# Designing a minibinder for a Rhodococcus oxidase-domain protein

This site asks a binder to cover exposed nonpolar side chains while satisfying the acidic groups and backbone atoms that lie between them. Burying a leucine or valine is usually favorable, but burying a carboxylate or carbonyl without a polar partner is costly. The surface is made of helices and loops, and belongs to a pyridoxamine 5'-phosphate oxidase N-terminal domain-containing protein from Rhodococcus.

Target sequence: MTITGTGLDTLLVDRPKEYCERVHHRLVTEQVVWFTTVNSRGVAAPNPVWFYWDGARIVVAHDNRAHRLAHLRRNSGIVLHFDCGSHGRDIVVMEGKAELATTPDIGPDAGYLEKYRRPIDEMFGGVESFLQSHRALTFIEPTRLRGW

The starting binder has 94 residues and meets the target with its β-strands and their connecting loops.

Starting sequence: MLSIEERKKLVEKQVEELKKEFEDVKVKELPDYVIVKFKHKGKEWAIVFNLARGYVLFGRKKKKKYHNVGSLDDITKIEIKDGKVKIIPLKLKR

The predicted pose of the binder on its target:
């Protein structure tokens, strides 16, 4: 059986290897990405967020009270972008749709928690406290990639 | 379930076989993926070996639509004929 798939891996097929390596490096090493939703007035609402790259999707755990959750229920279209390099170089911008988890009781997986272990301990007093306030997950499979 | 390193070794064997069969084989090795592009019968094709998730995609570059053709962990050989992919299963499975 053949199942049609899309994602970052297919978006990289025609990109230079050096650029693909920079995209991967940023996904693995960057601590914060700008996550832009569209609000009820049709206006872009960017917010800095923690994220985890699981090899196929970008995982974002949201504060339960975040206004962007309401944005996503109306319009799942989003843009992710990293800070550029010096003088506006090293640009990585991704478009996608944010899929809200249908069973949010699990929380983000071990990879996400290990990536942010130190700041979770420092800012929230530990994983249990963090999970209580961050039960909303979105999964983003990139559908377009822009930059150089 | 195989590790990324085990999957890389399997893919290296498949790439060697593809280079013997097809012309203009270009390989792009990334930490999570191995992307193989080649030309066959006037068309450009791509195979994506997803090392992190353990699947294989195949399709034409021009269409930018790739089909999951099987689990990477189950593959001993990939055959490509007439624009279709045939996966030769692992002998020791089960």

All structures and effects on binding described here come from computation, not from experiment. Each variant is made from the baseline, the best design so far, and compared with it.

## N50Q

Binder N50, on strand 3, hydrogen-bonds to target D9. Lengthening it to glutamine is predicted to diminish binding, so the starting design remains the baseline. Q50 bonds to the backbone of target G55 instead. The amide chemistry is unchanged, which suggests that the extra methylene positions it less well.

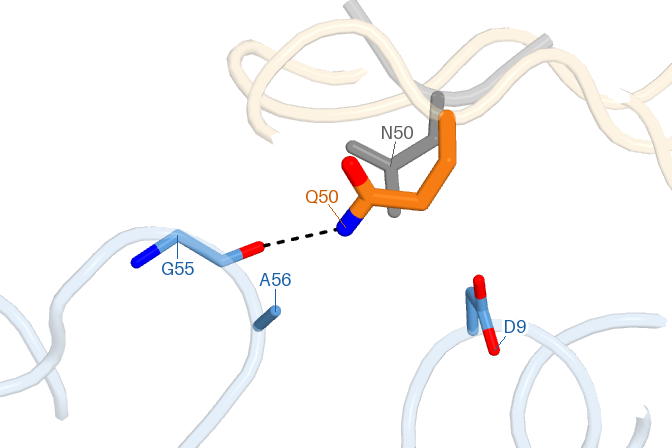
N50Q near target D9, G55 and A56, with the old side chain in gray, the new one in orange and target residues in blue. Here and below, any dashes link polar atoms that lie close in one sampled model; the text counts only contacts that most of the models share.

## L30P

Binder L30, on strand 1, rests against target C20. With proline here, the modelled interface deteriorates sharply, and the change is dropped. No reliable placement of the binder emerges. Proline lacks a backbone NH and restricts backbone angles, so it probably distorts the strand as well as removing the leucine contact.

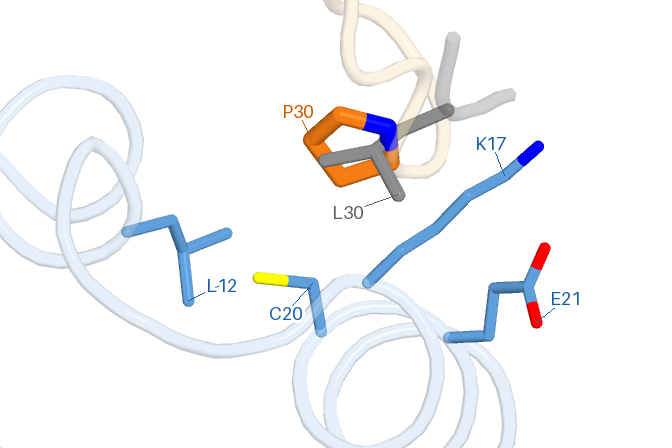
L30P overlaid on the baseline's pose, with target L12, K17, C20 and E21.

## K65Y

The binder's loop residue K65 has no steady contact with the target. Tyrosine in its place is expected to hurt greatly, and lysine stays. The variant has no dependable binding geometry, and the baseline's contacts do not explain why.

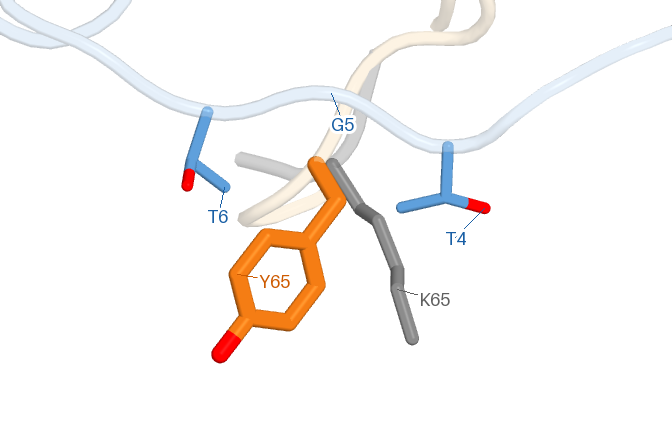
K65Y overlaid on the baseline's pose, beside target T4, G5 and T6.

## I35L+K37F+A46D

On binder strand 2, I35 lies against target L12 and V13, while K37 touches V13 and hydrogen-bonds to its backbone. Binder A46, on strand 3, grazes the same valine. Together the changes are predicted to diminish binding severely, and none is kept. The bound arrangement becomes uncertain. Phenylalanine cannot replace the lysine's hydrogen bond, and aspartate brings charge toward a nonpolar patch. Either could matter, as could the reshaped side chain at position 35.

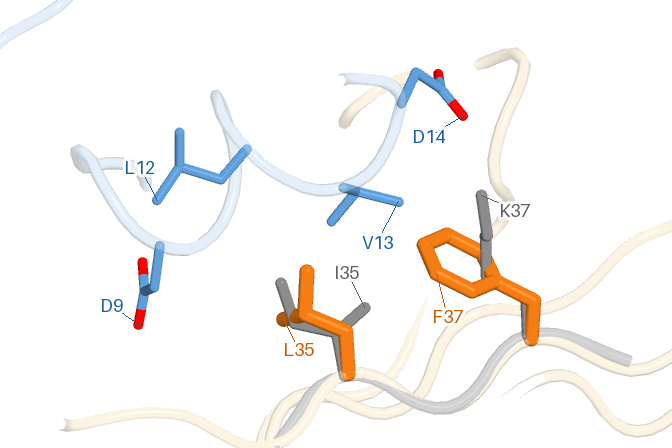
I35L and K37F on the baseline's pose, with target D9, L12, V13 and D14.

## H67I

Binder H67, on strand 5, only brushes target T2 and I3. Isoleucine leaves predicted binding essentially unchanged, and the baseline stands. I67 makes similarly faint contact with target T2 and T4, so neither side chain seems to contribute much in this setting.

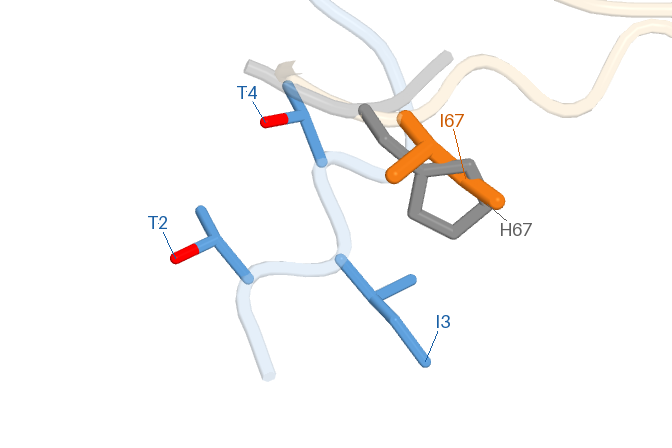
H67I beside target T2, I3 and T4.

## K28Q+A46I+Y66Q

Binder K28, on strand 1, hydrogen-bonds to the backbone of target L12, V13 and R15 and lies along K17 and C20. Binder A46 skims target V13, and the binder's loop residue Y66 covers target T10 and V13. This variant is expected to be a far weaker binder and is set aside. Its position on the target is unresolved. Neutral glutamine is plausibly a poor substitute for an ammonium group among backbone carbonyls, although the other changes may share the blame.

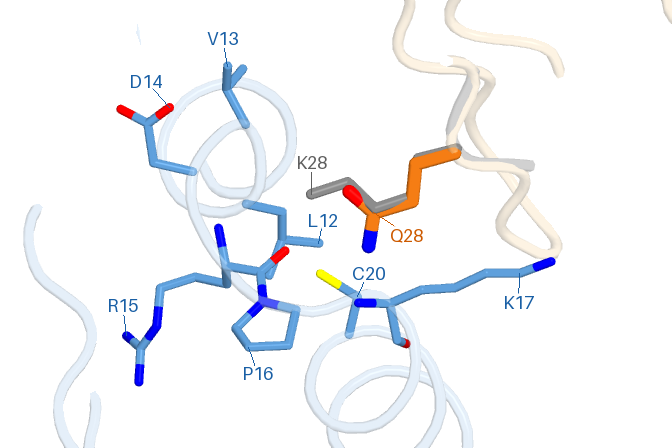
K28Q on the baseline's pose, with target L12 through K17 and C20.

## K28R+E29I+I35T

Binder K28 bonds to the target backbone at L12, V13 and R15, while its neighbor E29 scarcely reaches target K17 and E21. Binder I35 covers target L12 and V13. The combination is expected to reduce affinity and is not adopted. No trustworthy pose is available to inspect. Arginine keeps the charge but may fit the carbonyls less well, and threonine offers less nonpolar surface than isoleucine. The individual effects cannot be separated.

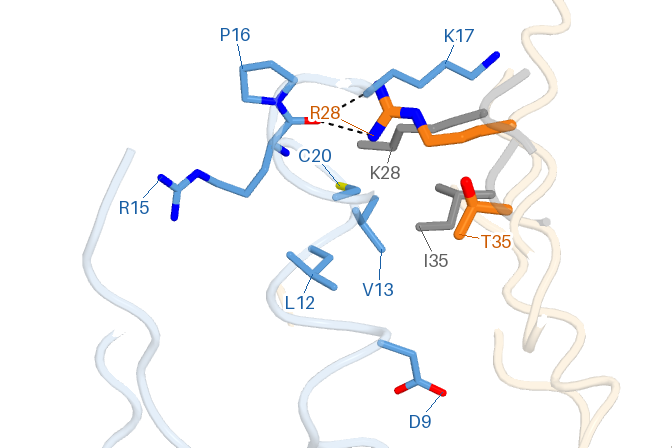
K28R and I35T with target D9, L12, V13, R15, K17 and C20.

## P31G+D32S+G59P

In the binder loop after strand 1, P31 leans on target H24, and D32 hydrogen-bonds to target H24 and W53. Binder G59, on strand 4, has no persistent target contact. The modelled interface deteriorates markedly, leaving the baseline as it is. The binder finds no convincing placement, perhaps because glycine loosens the loop, serine has less reach, or proline disrupts the strand.

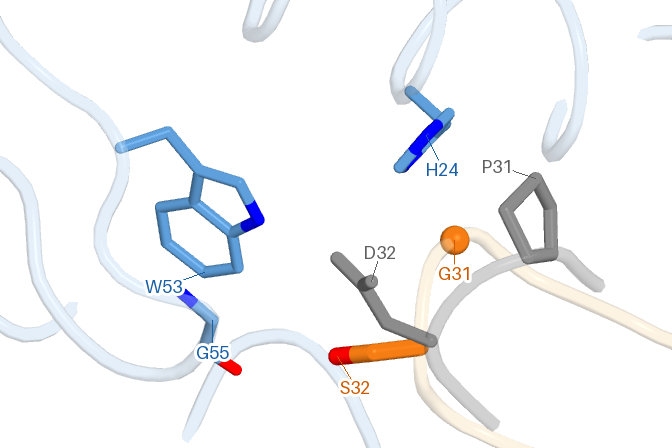
P31G and D32S on the baseline's pose, near target H24, W53 and G55.

## L57M

Binder L57, on strand 4, makes glancing contact with target D9 and T10. Methionine is expected neither to help nor to hurt, so leucine is retained. M57 does settle against target T10, but the cost of ordering a more flexible side chain may offset that gain.

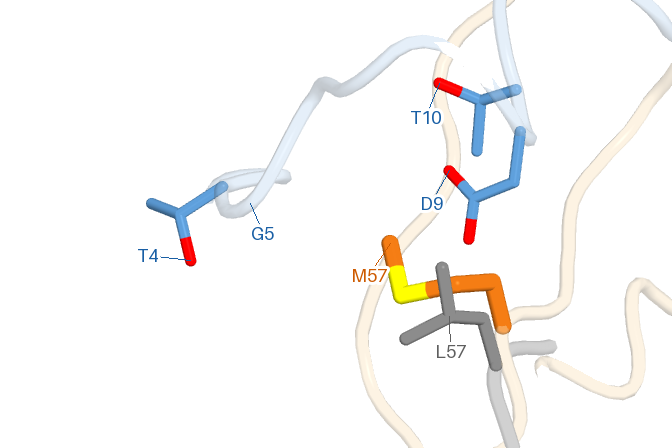
L57M with target T4, G5, D9 and T10.

## D32P

Binder D32, the hydrogen-bonding partner of target H24 and W53, now changes alone. Proline is predicted to diminish binding and is not carried forward. The binder adopts a different pose, with P32 against target D105 and I106. Proline's constrained backbone may prevent the loop from fitting its original site.

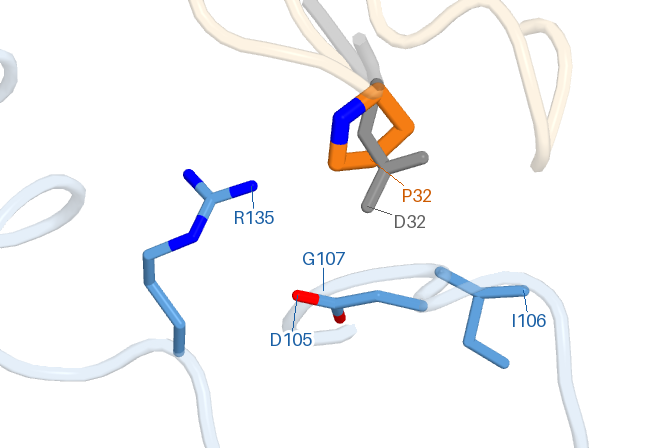
D32P with the old binder laid onto the new pose, near target D105, I106, G107 and R135.

## N68F

Binder N68, on strand 5, lightly touches target M1, T2 and I3. A large drop in affinity is expected with phenylalanine, so asparagine remains. The complex cannot be modelled with confidence, and such marginal original contacts do not account for the size of the loss.

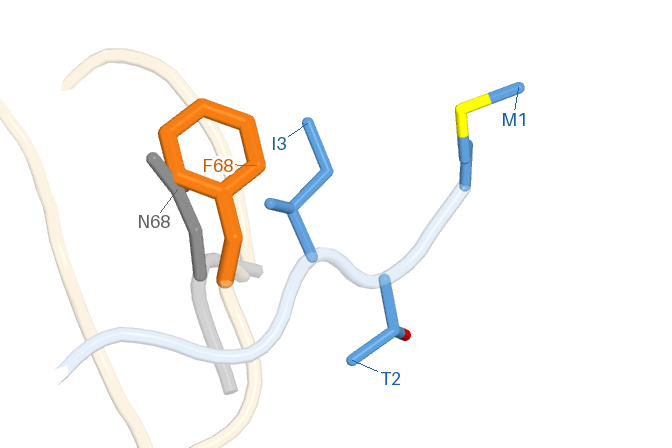
N68F on the baseline's pose, beside target M1, T2 and I3.

## Y33A

Binder Y33, on strand 2, lays its side chain against target D9 and L12. Trimming it to alanine is predicted to boost binding, and this variant becomes the baseline.

A33 hardly reaches target D9, but contacts shift around it. Binder D32 now presses against target H24, and binder N50 gains a hydrogen bond to the backbone of target G55, while binder Y66 loses contact with target V13. The bulky ring may have kept its neighbors from seating well. A residue can make contacts and still be a net cost.

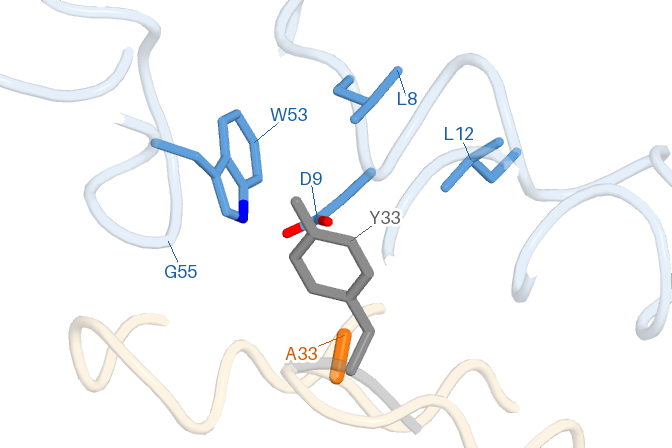
Y33A with target L8, D9, L12, W53 and G55.

## K28I+A46E+Y66F

In the new baseline, binder K28 still bonds to the backbone of target L12, V13 and R15. Binder A46 sits against target V13, and binder Y66 against target T10. These changes are expected to hurt badly and are discarded. No credible pose results. An isoleucine side chain cannot donate hydrogen bonds, and glutamate probably suits the valine patch poorly, but no single change is isolated.

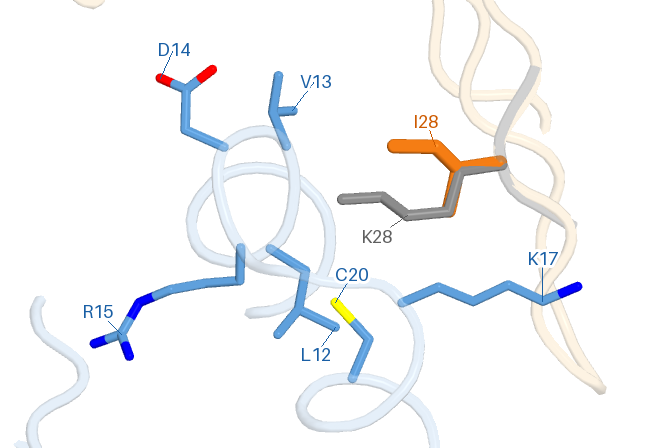
K28I on the baseline's pose, with target L12 through R15, K17 and C20.

## R53L+K61Q+Y66L

All of these positions lie in binder loops. R53 forms a salt bridge with target D54 and touches G55, K61 pairs with target D14, and Y66 rests on target T10. The variant is expected to be a weaker binder, so the Y33A baseline holds.

L53 contacts target M1, G55 and A56, Q61 hydrogen-bonds to target D14, and L66 still meets target T10. Contact persists at each position, but the salt bridges are gone. Losing positive charge opposite these aspartates is a likely cause, though the tyrosine change may also contribute.

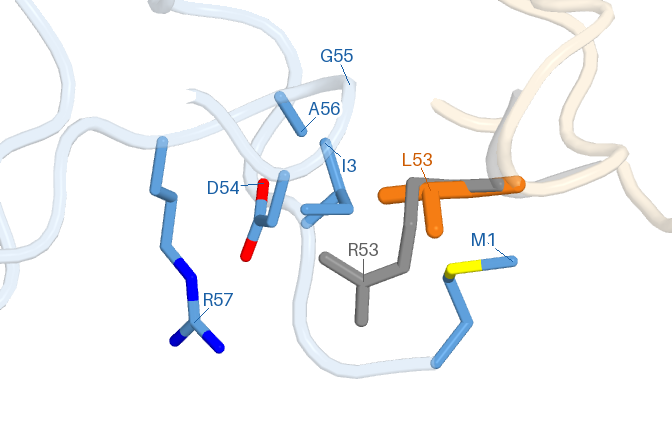
R53L with target M1, I3 and D54 through R57.

## K61R

Binder K61 makes a salt bridge with target D14. Arginine here is expected to enhance affinity, and it joins Y33A in the baseline. R61 keeps the same ionic partner, so the contacts alone do not explain the gain. Its longer reach and broad guanidinium group may meet the carboxylate with better geometry.

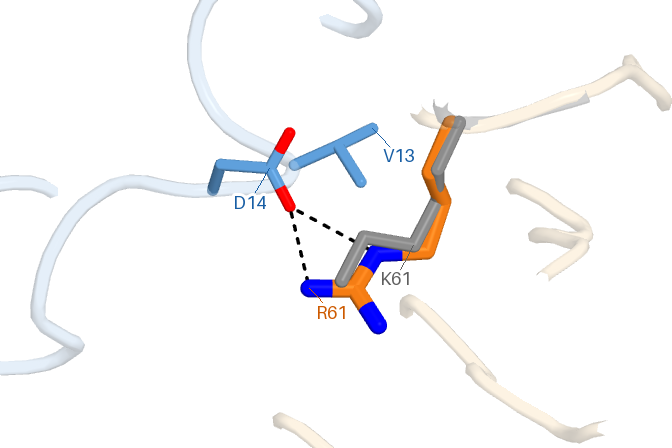
K61R beside target V13 and D14.

## D32L+R53K+F58A

Binder D32 touches target H24 and hydrogen-bonds to W53. Binder R53 now lies against target D54 and G55 without a salt bridge, and binder F58, on strand 4, has no stable target contact. The modelled interface improves, and all three changes enter the baseline.

L32 nestles against target W53 while its backbone hydrogen-bonds to target H24. Binder K53 both contacts target D54 and forms a salt bridge with it. Elsewhere, binder L30 gains contact with target E21 and binder A33 with target D9, while binder N50 and Y55 lose their hydrogen bonds to D9. Nonpolar cover for the tryptophan and the renewed ion pair are plausible benefits, but neither can be separated from the effect of F58A.

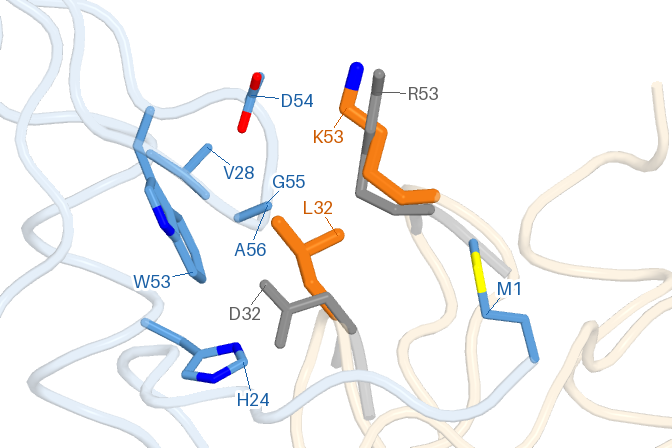
D32L and R53K with target H24, V28, W53, D54, G55 and A56.

## The design with D32L+Y33A+R53K+F58A+K61R

The best design overall carries these five changes. It is expected to be a far stronger binder than the starting design, and its interface is predicted with confidence.

Final sequence: MLSIEERKKLVEKQVEELKKEFEDVKVKELPLAVIVKFKHKGKEWAIVFNLAKGYVLAGRRKKKKYHNVGSLDDITKIEIKDGKVKIIPLKLKR

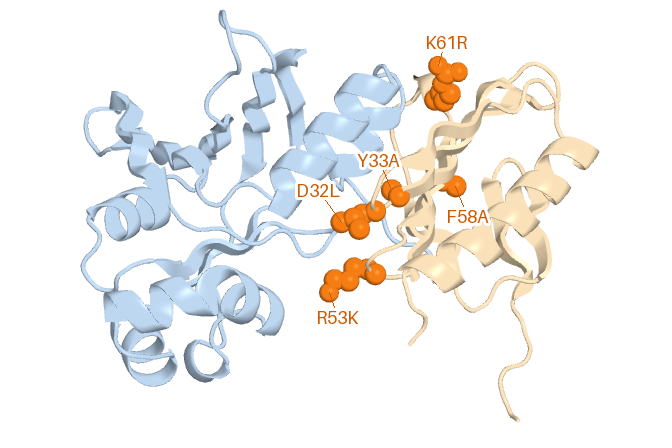
The whole final complex, with the target in pale blue, the binder in pale orange and the side chains that differ from the start as orange spheres.

## What this target wants from a binder

The predictions favor nonpolar contact bordered by positive charge. Binder I35 covers target L12 and V13, with binder A46 also meeting V13. Binder L30, P31 and L32 spread across target C20, E21, H24 and W53. Lysines at binder positions 28 and 37 donate hydrogen bonds to the target backbone around V13, although neither is tested alone.

Opposite the target's loop aspartates, the models favor basic side chains: arginine at binder position 61 for target D14 and, less certainly, lysine at binder position 53 for target D54. They also prefer alanine to tyrosine at binder position 33 and asparagine to glutamine at 50. Hydrogen bonds to target D9 appear dispensable, and binder positions 57 and 67 tolerate the nonpolar replacements tried.

The predictions argue against proline at binder positions 30 and 32, and against the aromatic replacements tried at 65 and 68. More tentatively, because the evidence comes from combined changes, they discourage acidic residues at binder position 46 and the removal of positive charge from 28, 37, 53 or 61.